# Fitting a nanobody to a PTS EIIB type-3 domain

The surface this nanobody covers is a patch of helices and loops on a PTS EIIB type-3 domain-containing protein from Bacilli. It combines exposed hydrophobic side chains and accessible backbone with several polar and charged groups.

Target sequence: MANILLCCNEGMSTSFLVKKMQEVADANGLKVKIWAVSEPKVDTESKEADVVLLGPQIAFMRDTIAERLGTRIPVQAINAEDFGRLNASKILKEGLMLIRKNREEKGE

Starting nanobody: EVQLVESGGGQVETGGSLRLSCQASGSTSSIYLVAWFRQRPGKEREFVATIFIKDGFTTYGSSVKGRFTISRDNAKSTVYLQMNSLKPEDTAVYYCYAYSKSGESWGQGTQVTVSS

Folding the sequences together gives this model.
């Protein structure tokens, strides 16, 4: 099971992206949990996440958020073009690759 | 539900400009984003540009970045695609797309032809 947390700015819902990513995961038989929160909730919600993916509007906060969460889970901004075209397959794949890479670096 | 009508297509010489319009009607307050896609002859439909309605964030396909600008007029429920420095490879049917609370909506398309 891979737990993927999307984080966005206060003024934007990413529920549409969560839905499309879950559809891609289901179609490929992948066991994932995907949910989205606004930035003020990321510290609490990330405790149950394997990766945090940031909406491109708050990409500038990536380093600050990563420092607050420590080095236990990867934090990465979503590519703006992928986000704008709703490329759920690529975003999901990149999230899963970050989880795998982090687990490998930590000896699983 | 959301309906989309494109306009502004036509023929233009290489190096020229066109502005496409996409007027939305119906449940327009539920629209999260509006995008333009295009289908070149013999090719798959490809991404051109997106604007997110609430915060105005925009993004572009690599082949059009720097030449095309997406913008909006919320009062008119209209999104524009300003196309500058047009090339023959920009010849395509351009489709307006919206993603809203009720799902996806597509326009019927408008032809853009760039002559050499």

Residues are numbered sequentially along each chain, not by an antibody scheme. At the start, the binder's CDR2 runs from target Gly11 and Met12 across Pro56 and Gln57 to Ala80, Phe83 and Gly84. CDR1 and CDR3 cover target Phe16 and Leu86, with CDR3 also reaching Lys20.

All structures and outcomes here are computed predictions, and real binding may differ. Each variant is compared with the template, meaning the best design up to that point.

## The surface around target Gly84 and Leu86

T50A shortens binder Thr50, which rests against target Gly84 and hydrogen-bonds to its backbone. The mutation is predicted to destabilize the complex greatly. No reliable binding arrangement emerges, so there are no new contacts to read. Alanine lacks the hydroxyl, and probably leaves the target backbone covered but without a polar partner.

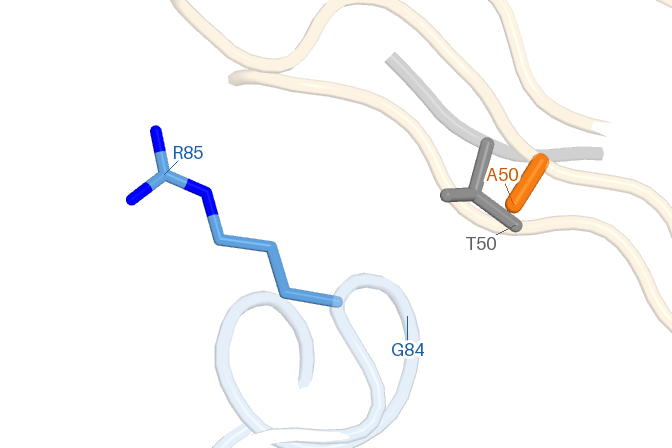
T50A beside target Gly84 and Arg85, with the old side chain in gray, the new one in orange and target residues in blue. Here and below, any dashes link polar atoms that lie close in one sampled model; the discussion ignores those that don't recur across predictions.

Y99L replaces the CDR3 tyrosine that lies against target Phe16, Lys20 and Leu86. Predicted binding is reduced, and the nanobody's placement becomes uncertain. Leucine is hydrophobic too, but it presumably cannot span these three side chains as a long, flat ring does.

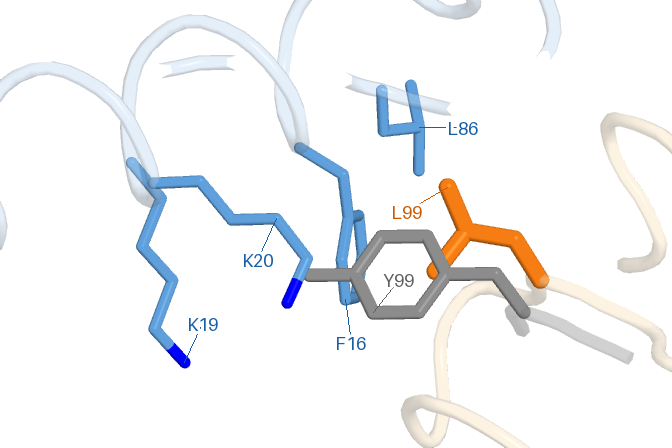
Y99L with target Phe16, Lys19, Lys20 and Leu86.

L33M changes the CDR1 leucine that touches target Leu86. This is predicted to stabilize the complex, and the variant becomes the template. Binder Met33 keeps the same partner, while binder Thr59 loses its hydrogen bond to the backbone of target Ala80. A flexible, unbranched side chain may settle more comfortably here, though the contacts alone do not explain the gain.

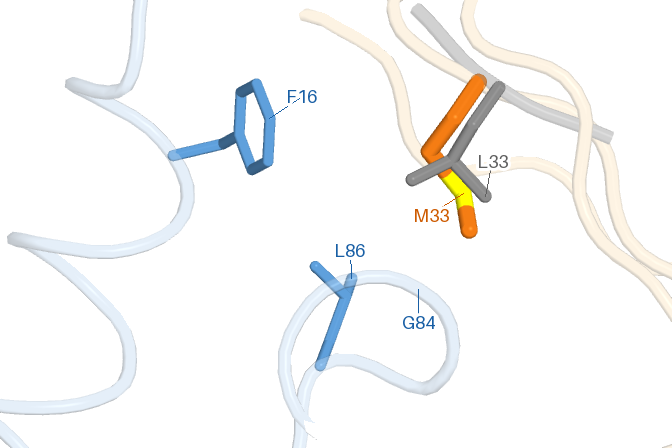
L33M near target Phe16, Gly84 and Leu86.

## The edge at target Pro56 and Gln57

D55N removes the charge from binder Asp55, which contacts target Met12 and hydrogen-bonds to target Gln57. Predicted binding is sharply reduced, with no dependable model of the complex. Asparagine is about the same size and can also form hydrogen bonds. One possibility is that, in this template, the negative charge helps organize the loop beside binder Lys54.

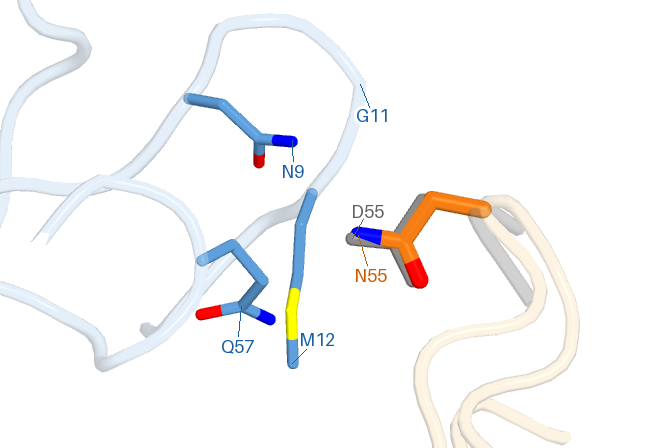
D55N laid onto the template's pose, with target Asn9, Gly11, Met12 and Gln57.

F57Y adds a hydroxyl to binder Phe57, whose ring sits against target Pro56 and Gln57. Predicted binding is essentially unchanged, and the template keeps phenylalanine. Tyrosine touches the same two residues, suggesting that the ring does the work and the hydroxyl adds little.

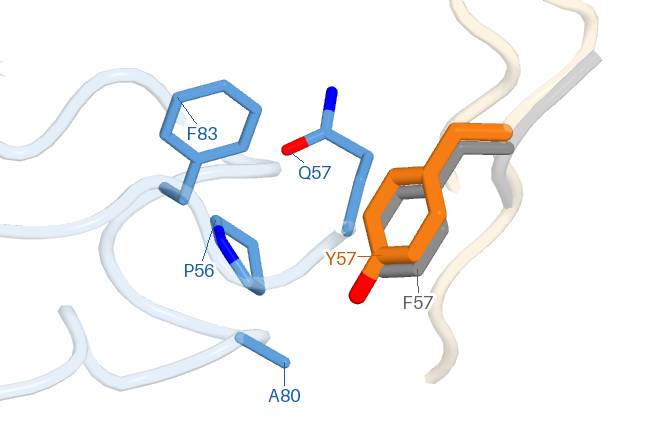
F57Y alongside target Pro56, Gln57, Ala80 and Phe83.

F57H+Y99G alters two binder aromatics, the one on target Pro56 and Gln57 and the one on target Phe16, Lys20 and Leu86. Together they are predicted to destabilize the complex severely, and the binder cannot be placed reliably. Histidine is smaller and more polar than phenylalanine, while glycine removes a side chain entirely. Both plausibly cost hydrophobic packing, but their shares cannot be separated.

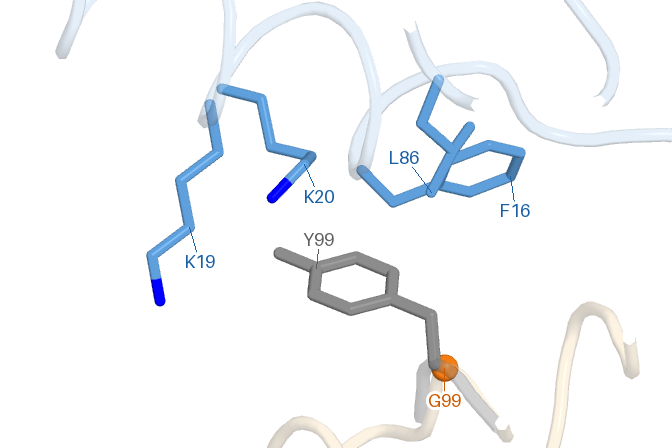
Y99G from the paired variant, overlaid on the template's pose near target Phe16, Lys20 and Leu86.

## The CDR2 face and its flanking contacts

T50M puts a longer side chain where binder Thr50 meets the backbone of target Gly84. Predicted binding is greatly reduced, and the geometry is unresolved. Methionine cannot replace the hydroxyl's hydrogen bond and may crowd the site. Since alanine also fares badly, the position seems to need a compact, polar residue.

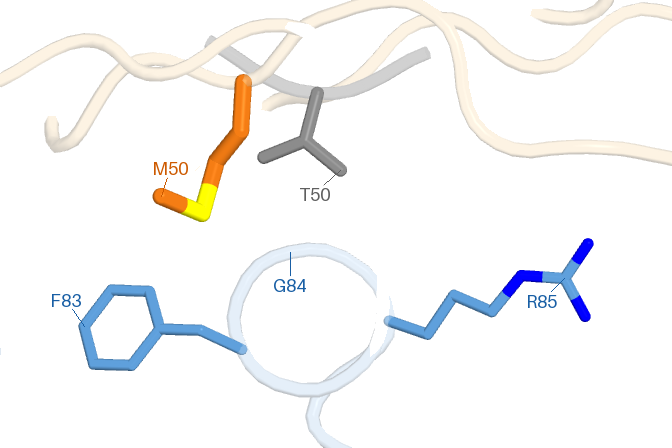
T50M next to target Phe83, Gly84 and Arg85.

F52L takes the ring from binder Phe52, which nestles among target Met12, Phe16, Phe83 and Gly84. A large destabilization of the complex is predicted, leaving no trustworthy contacts to inspect. Leucine probably has too little reach and flat surface to join these separate parts of the target into one hydrophobic cluster.

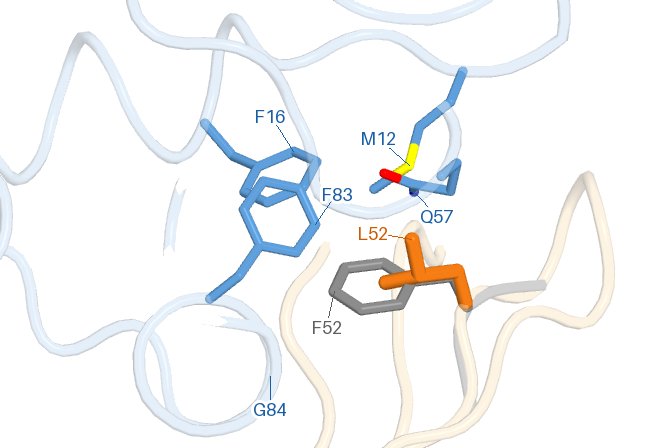
F52L superimposed on the template's pose, among target Met12, Phe16, Phe83 and Gly84.

T59S+Y99E trims binder Thr59, which touches target Ala80, and puts an acid in place of the tyrosine on target Phe16, Lys20 and Leu86. Predicted binding is much reduced, without a well-defined docking. Glutamate might in principle pair with the lysine, but it is a poor match for the two hydrophobic neighbors. The methyl group lost at binder position 59 may matter too.

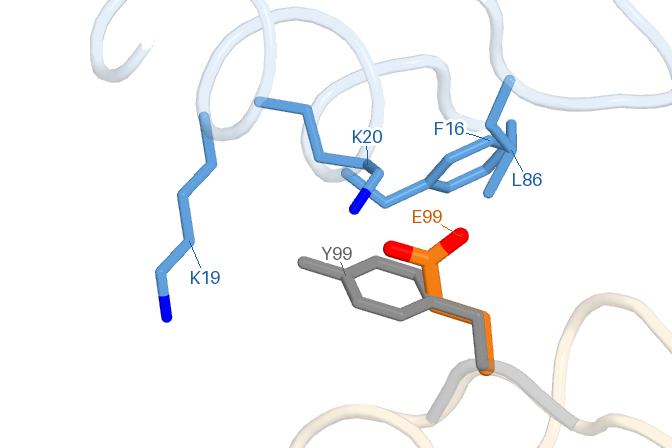
Y99E from the paired variant, laid onto the template's pose with target Phe16, Lys20 and Leu86.

D55W installs the largest side chain where binder Asp55 meets target Met12 and Gln57. It is predicted to destabilize the complex strongly. No convincing bound orientation results. A bulky indole is probably hard to accommodate in this turn and unlikely to reproduce the hydrogen bond of a short side chain.

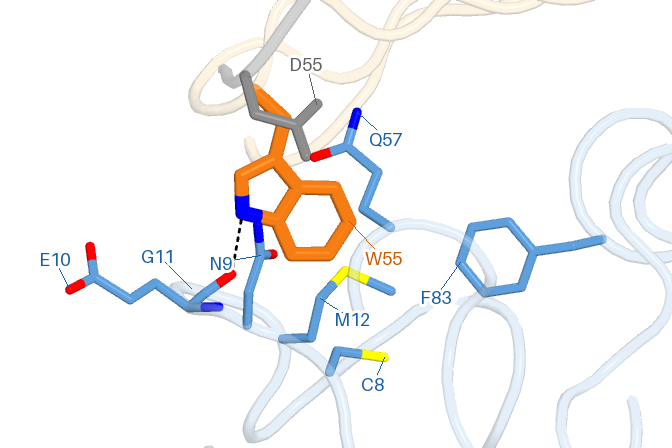
D55W amid target residues including Asn9, Gly11, Met12 and Gln57.

Y32T+T59A shrinks binder Tyr32, which leans on target Phe16, and binder Thr59, which contacts target Ala80. Predicted binding is reduced by a wide margin, and the interface is too uncertain to describe. Packing is probably lost on both sides of the site, although neither mutation is tested alone.

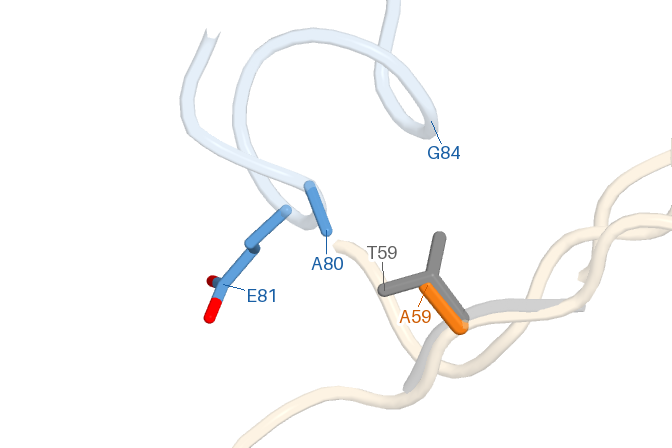
T59A from the paired variant, overlaid on the template's pose beside target Ala80, Glu81 and Gly84.

T59I exchanges the threonine on target Ala80 for a larger, nonpolar residue with the same branching. Predicted binding is improved, so the template now carries L33M+T59I. Binder Ile59 reaches target Ala80, Phe83 and Gly84. Nearby, binder Phe57 gains contact with target Met12, and binder Phe52 loses contact with target Gly84. The threonine had already lost its backbone hydrogen bond, so trading its hydroxyl for more hydrocarbon likely adds packing at little cost.

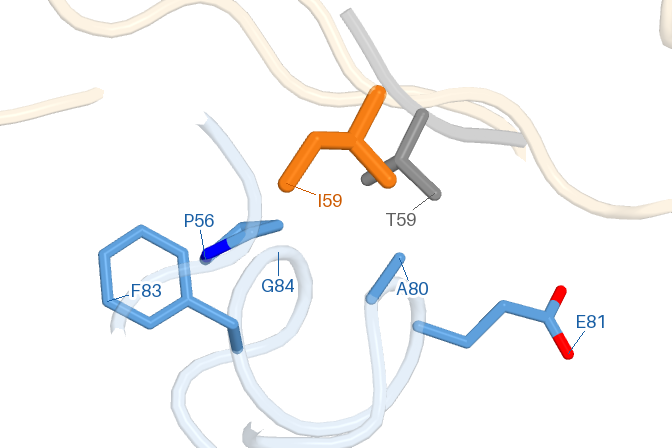
T59I with target Pro56, Ala80, Glu81, Phe83 and Gly84.

## The CDR2 tip near target Gly11

K54G+D55N changes two adjacent binder residues. In the current template, Lys54 only grazes target Ser13, and Asp55 touches target Met12 but no longer hydrogen-bonds to target Gln57. The pair is predicted to stabilize the complex, and both mutations join the template.

Binder Gly54 makes no consistent target contact, while Asn55 restores the hydrogen bond to target Gln57. Glycine may let the turn bend to position the amide, and removing both charges avoids leaving the lysine unpaired. D55N alone was strongly unfavorable, so context evidently matters. That earlier template also lacked Ile59, however, so the difference cannot be assigned to glycine alone.

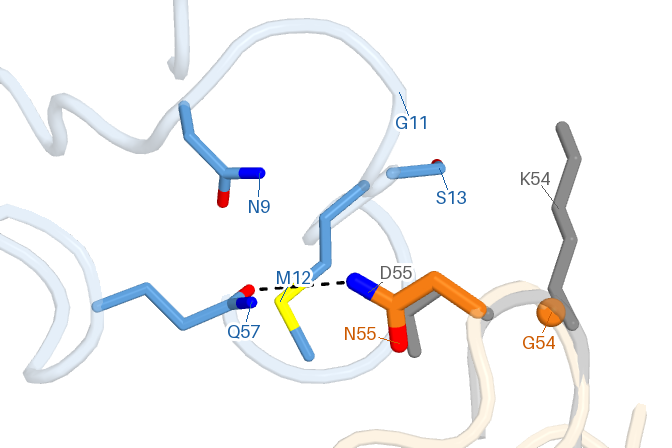
K54G+D55N near target Asn9, Gly11, Met12, Ser13 and Gln57.

N55L swaps the binder amide bonded to target Gln57 for a hydrocarbon of similar size. Predicted binding is reduced. Binder Leu55 lies against target Gly11 instead, and that contact apparently does not repay the lost hydrogen bond.

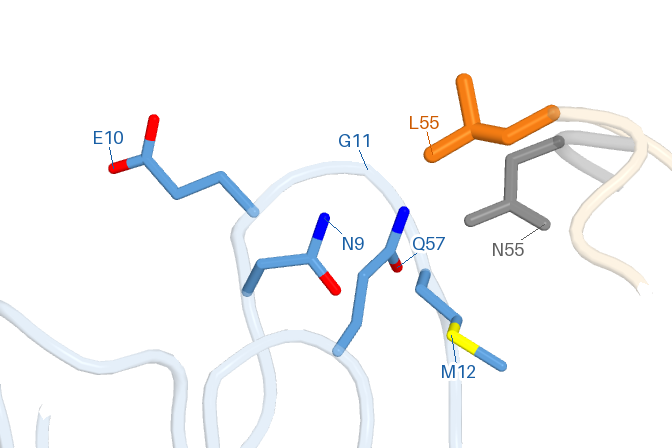
N55L beside target Asn9, Glu10, Gly11, Met12 and Gln57.

## The hydrophobic patch at target Phe16 and Phe83

Y99L is now applied to the updated template, where binder Tyr99 still spans target Phe16, Lys20 and Leu86. It is again predicted to destabilize the complex. Leucine retains only the Phe16 contact. Binder Tyr32 and Phe52 both leave target Phe16, the former gaining target Met12 and the latter target Glu10 and Ser13. This suggests that the tyrosine also helps hold the neighboring rings in register.

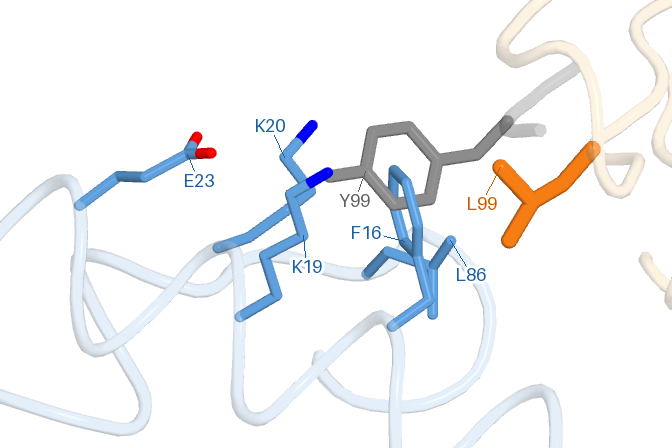
Y99L with target Phe16, Lys19, Lys20, Glu23 and Leu86.

Y99W enlarges the same binder ring over target Phe16, Lys20 and Leu86. Predicted binding is greatly reduced. Tryptophan keeps the first two partners but misses Leu86, and binder Tyr32 picks up target Met12. Aromatic character alone appears insufficient, with tyrosine's shape fitting better, though these modest contact changes do not fully explain so large a drop.

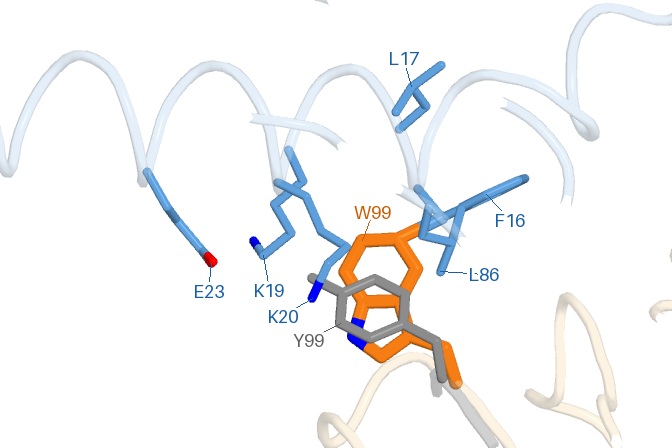
Y99W among target residues including Phe16, Lys20 and Leu86.

N55S+I59H shortens the binder asparagine bonded to target Gln57 and replaces the isoleucine now resting on target Ala80 and Gly84. The combination is predicted to destabilize the complex heavily, and no credible bound structure emerges. Serine may fall short of the glutamine, and a polar imidazole may suit the shallow surface poorly. Either or both could be responsible.

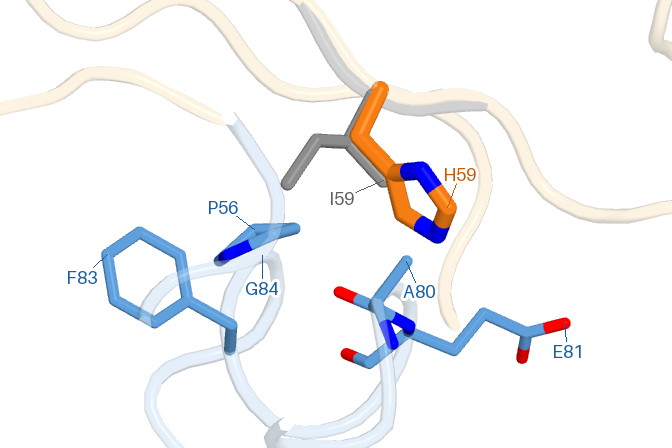
I59H from the paired variant, laid onto the template's pose near target Ala80, Phe83 and Gly84.

F52Y adds a hydroxyl to the binder ring lodged among target Met12, Phe16 and Phe83. Predicted binding is reduced. Binder Tyr52 keeps both phenylalanine contacts and forms a hydrogen bond to the backbone of target Phe83, but loses target Met12. Burying the hydroxyl and shifting the ring to accommodate it may cost more than the new bond returns.

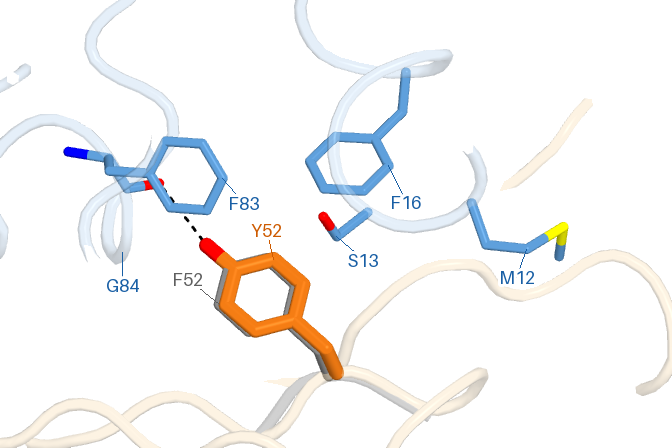
F52Y with target Met12, Ser13, Phe16, Phe83 and Gly84.

Y32M+E104W replaces binder Tyr32, on target Phe16, and binder Glu104, which forms a salt bridge with target Lys20. A major destabilization of the complex is predicted, and the nanobody's position is left in doubt. The variant gives up an aromatic partner and a complementary charge at once, so the loss could stem from either.

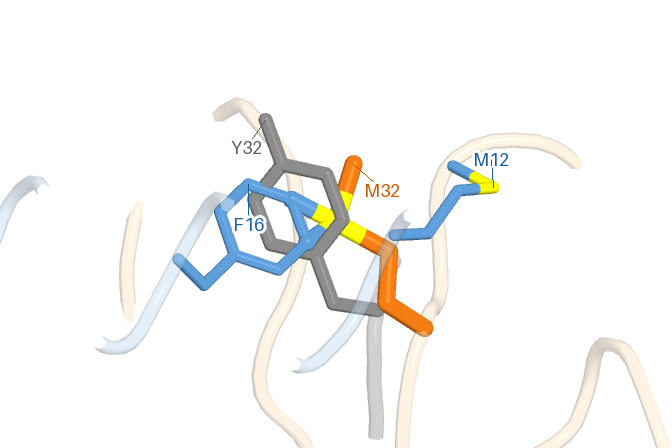
Y32M from the paired variant, beside target Met12 and Phe16.

## The whole interface

The best design carries L33M+K54G+D55N+T59I. Its predicted binding is greatly improved over the starting nanobody, with moderate confidence in the modelled interface.

Final nanobody: EVQLVESGGGQVETGGSLRLSCQASGSTSSIYMVAWFRQRPGKEREFVATIFIGNGFTIYGSSVKGRFTISRDNAKSTVYLQMNSLKPEDTAVYYCYAYSKSGESWGQGTQVTVSS

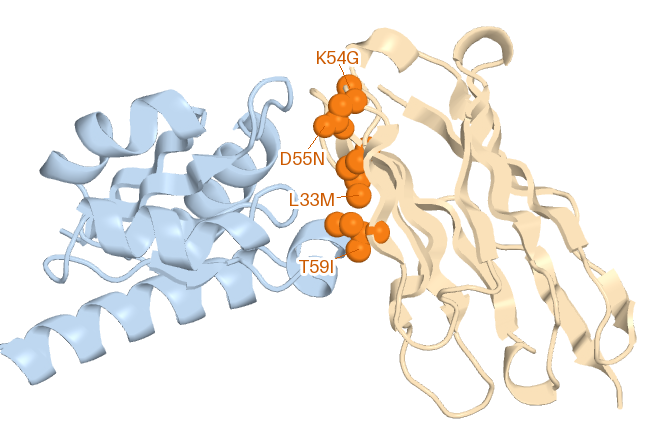
The whole final complex, with the target in pale blue, the binder in pale orange and side chains that differ from the start as orange spheres.

The predictions favor a binder with closely fitted aromatics at its center: Phe52 against target Met12, Phe16 and Phe83, and Tyr99 across target Phe16, Lys20 and Leu86. Binder position 57 accepts phenylalanine or tyrosine over target Pro56 and Gln57. Around these rings, the preferred nonpolar residues are Met33 on target Leu86 and Ile59 on target Ala80 and Gly84. The binder's framework adds Phe37 and Phe47 against target Arg85, though neither is varied.

The favored polar contacts come from compact side chains: binder Thr50 to the backbone of target Gly84, and binder Asn55, in the company of Gly54 and Ile59, to target Gln57. Binder Tyr32 and the salt bridge from Glu104 to target Lys20 also look worth keeping, although the evidence comes only from paired mutations.

The predictions argue against shrinking or enlarging the rings at binder positions 52 and 99, and against putting hydrophobic residues in place of the hydrogen-bonding ones at 50 and 55. Added hydrocarbon is favored where a polar group has no bond to the target to lose, as at position 59.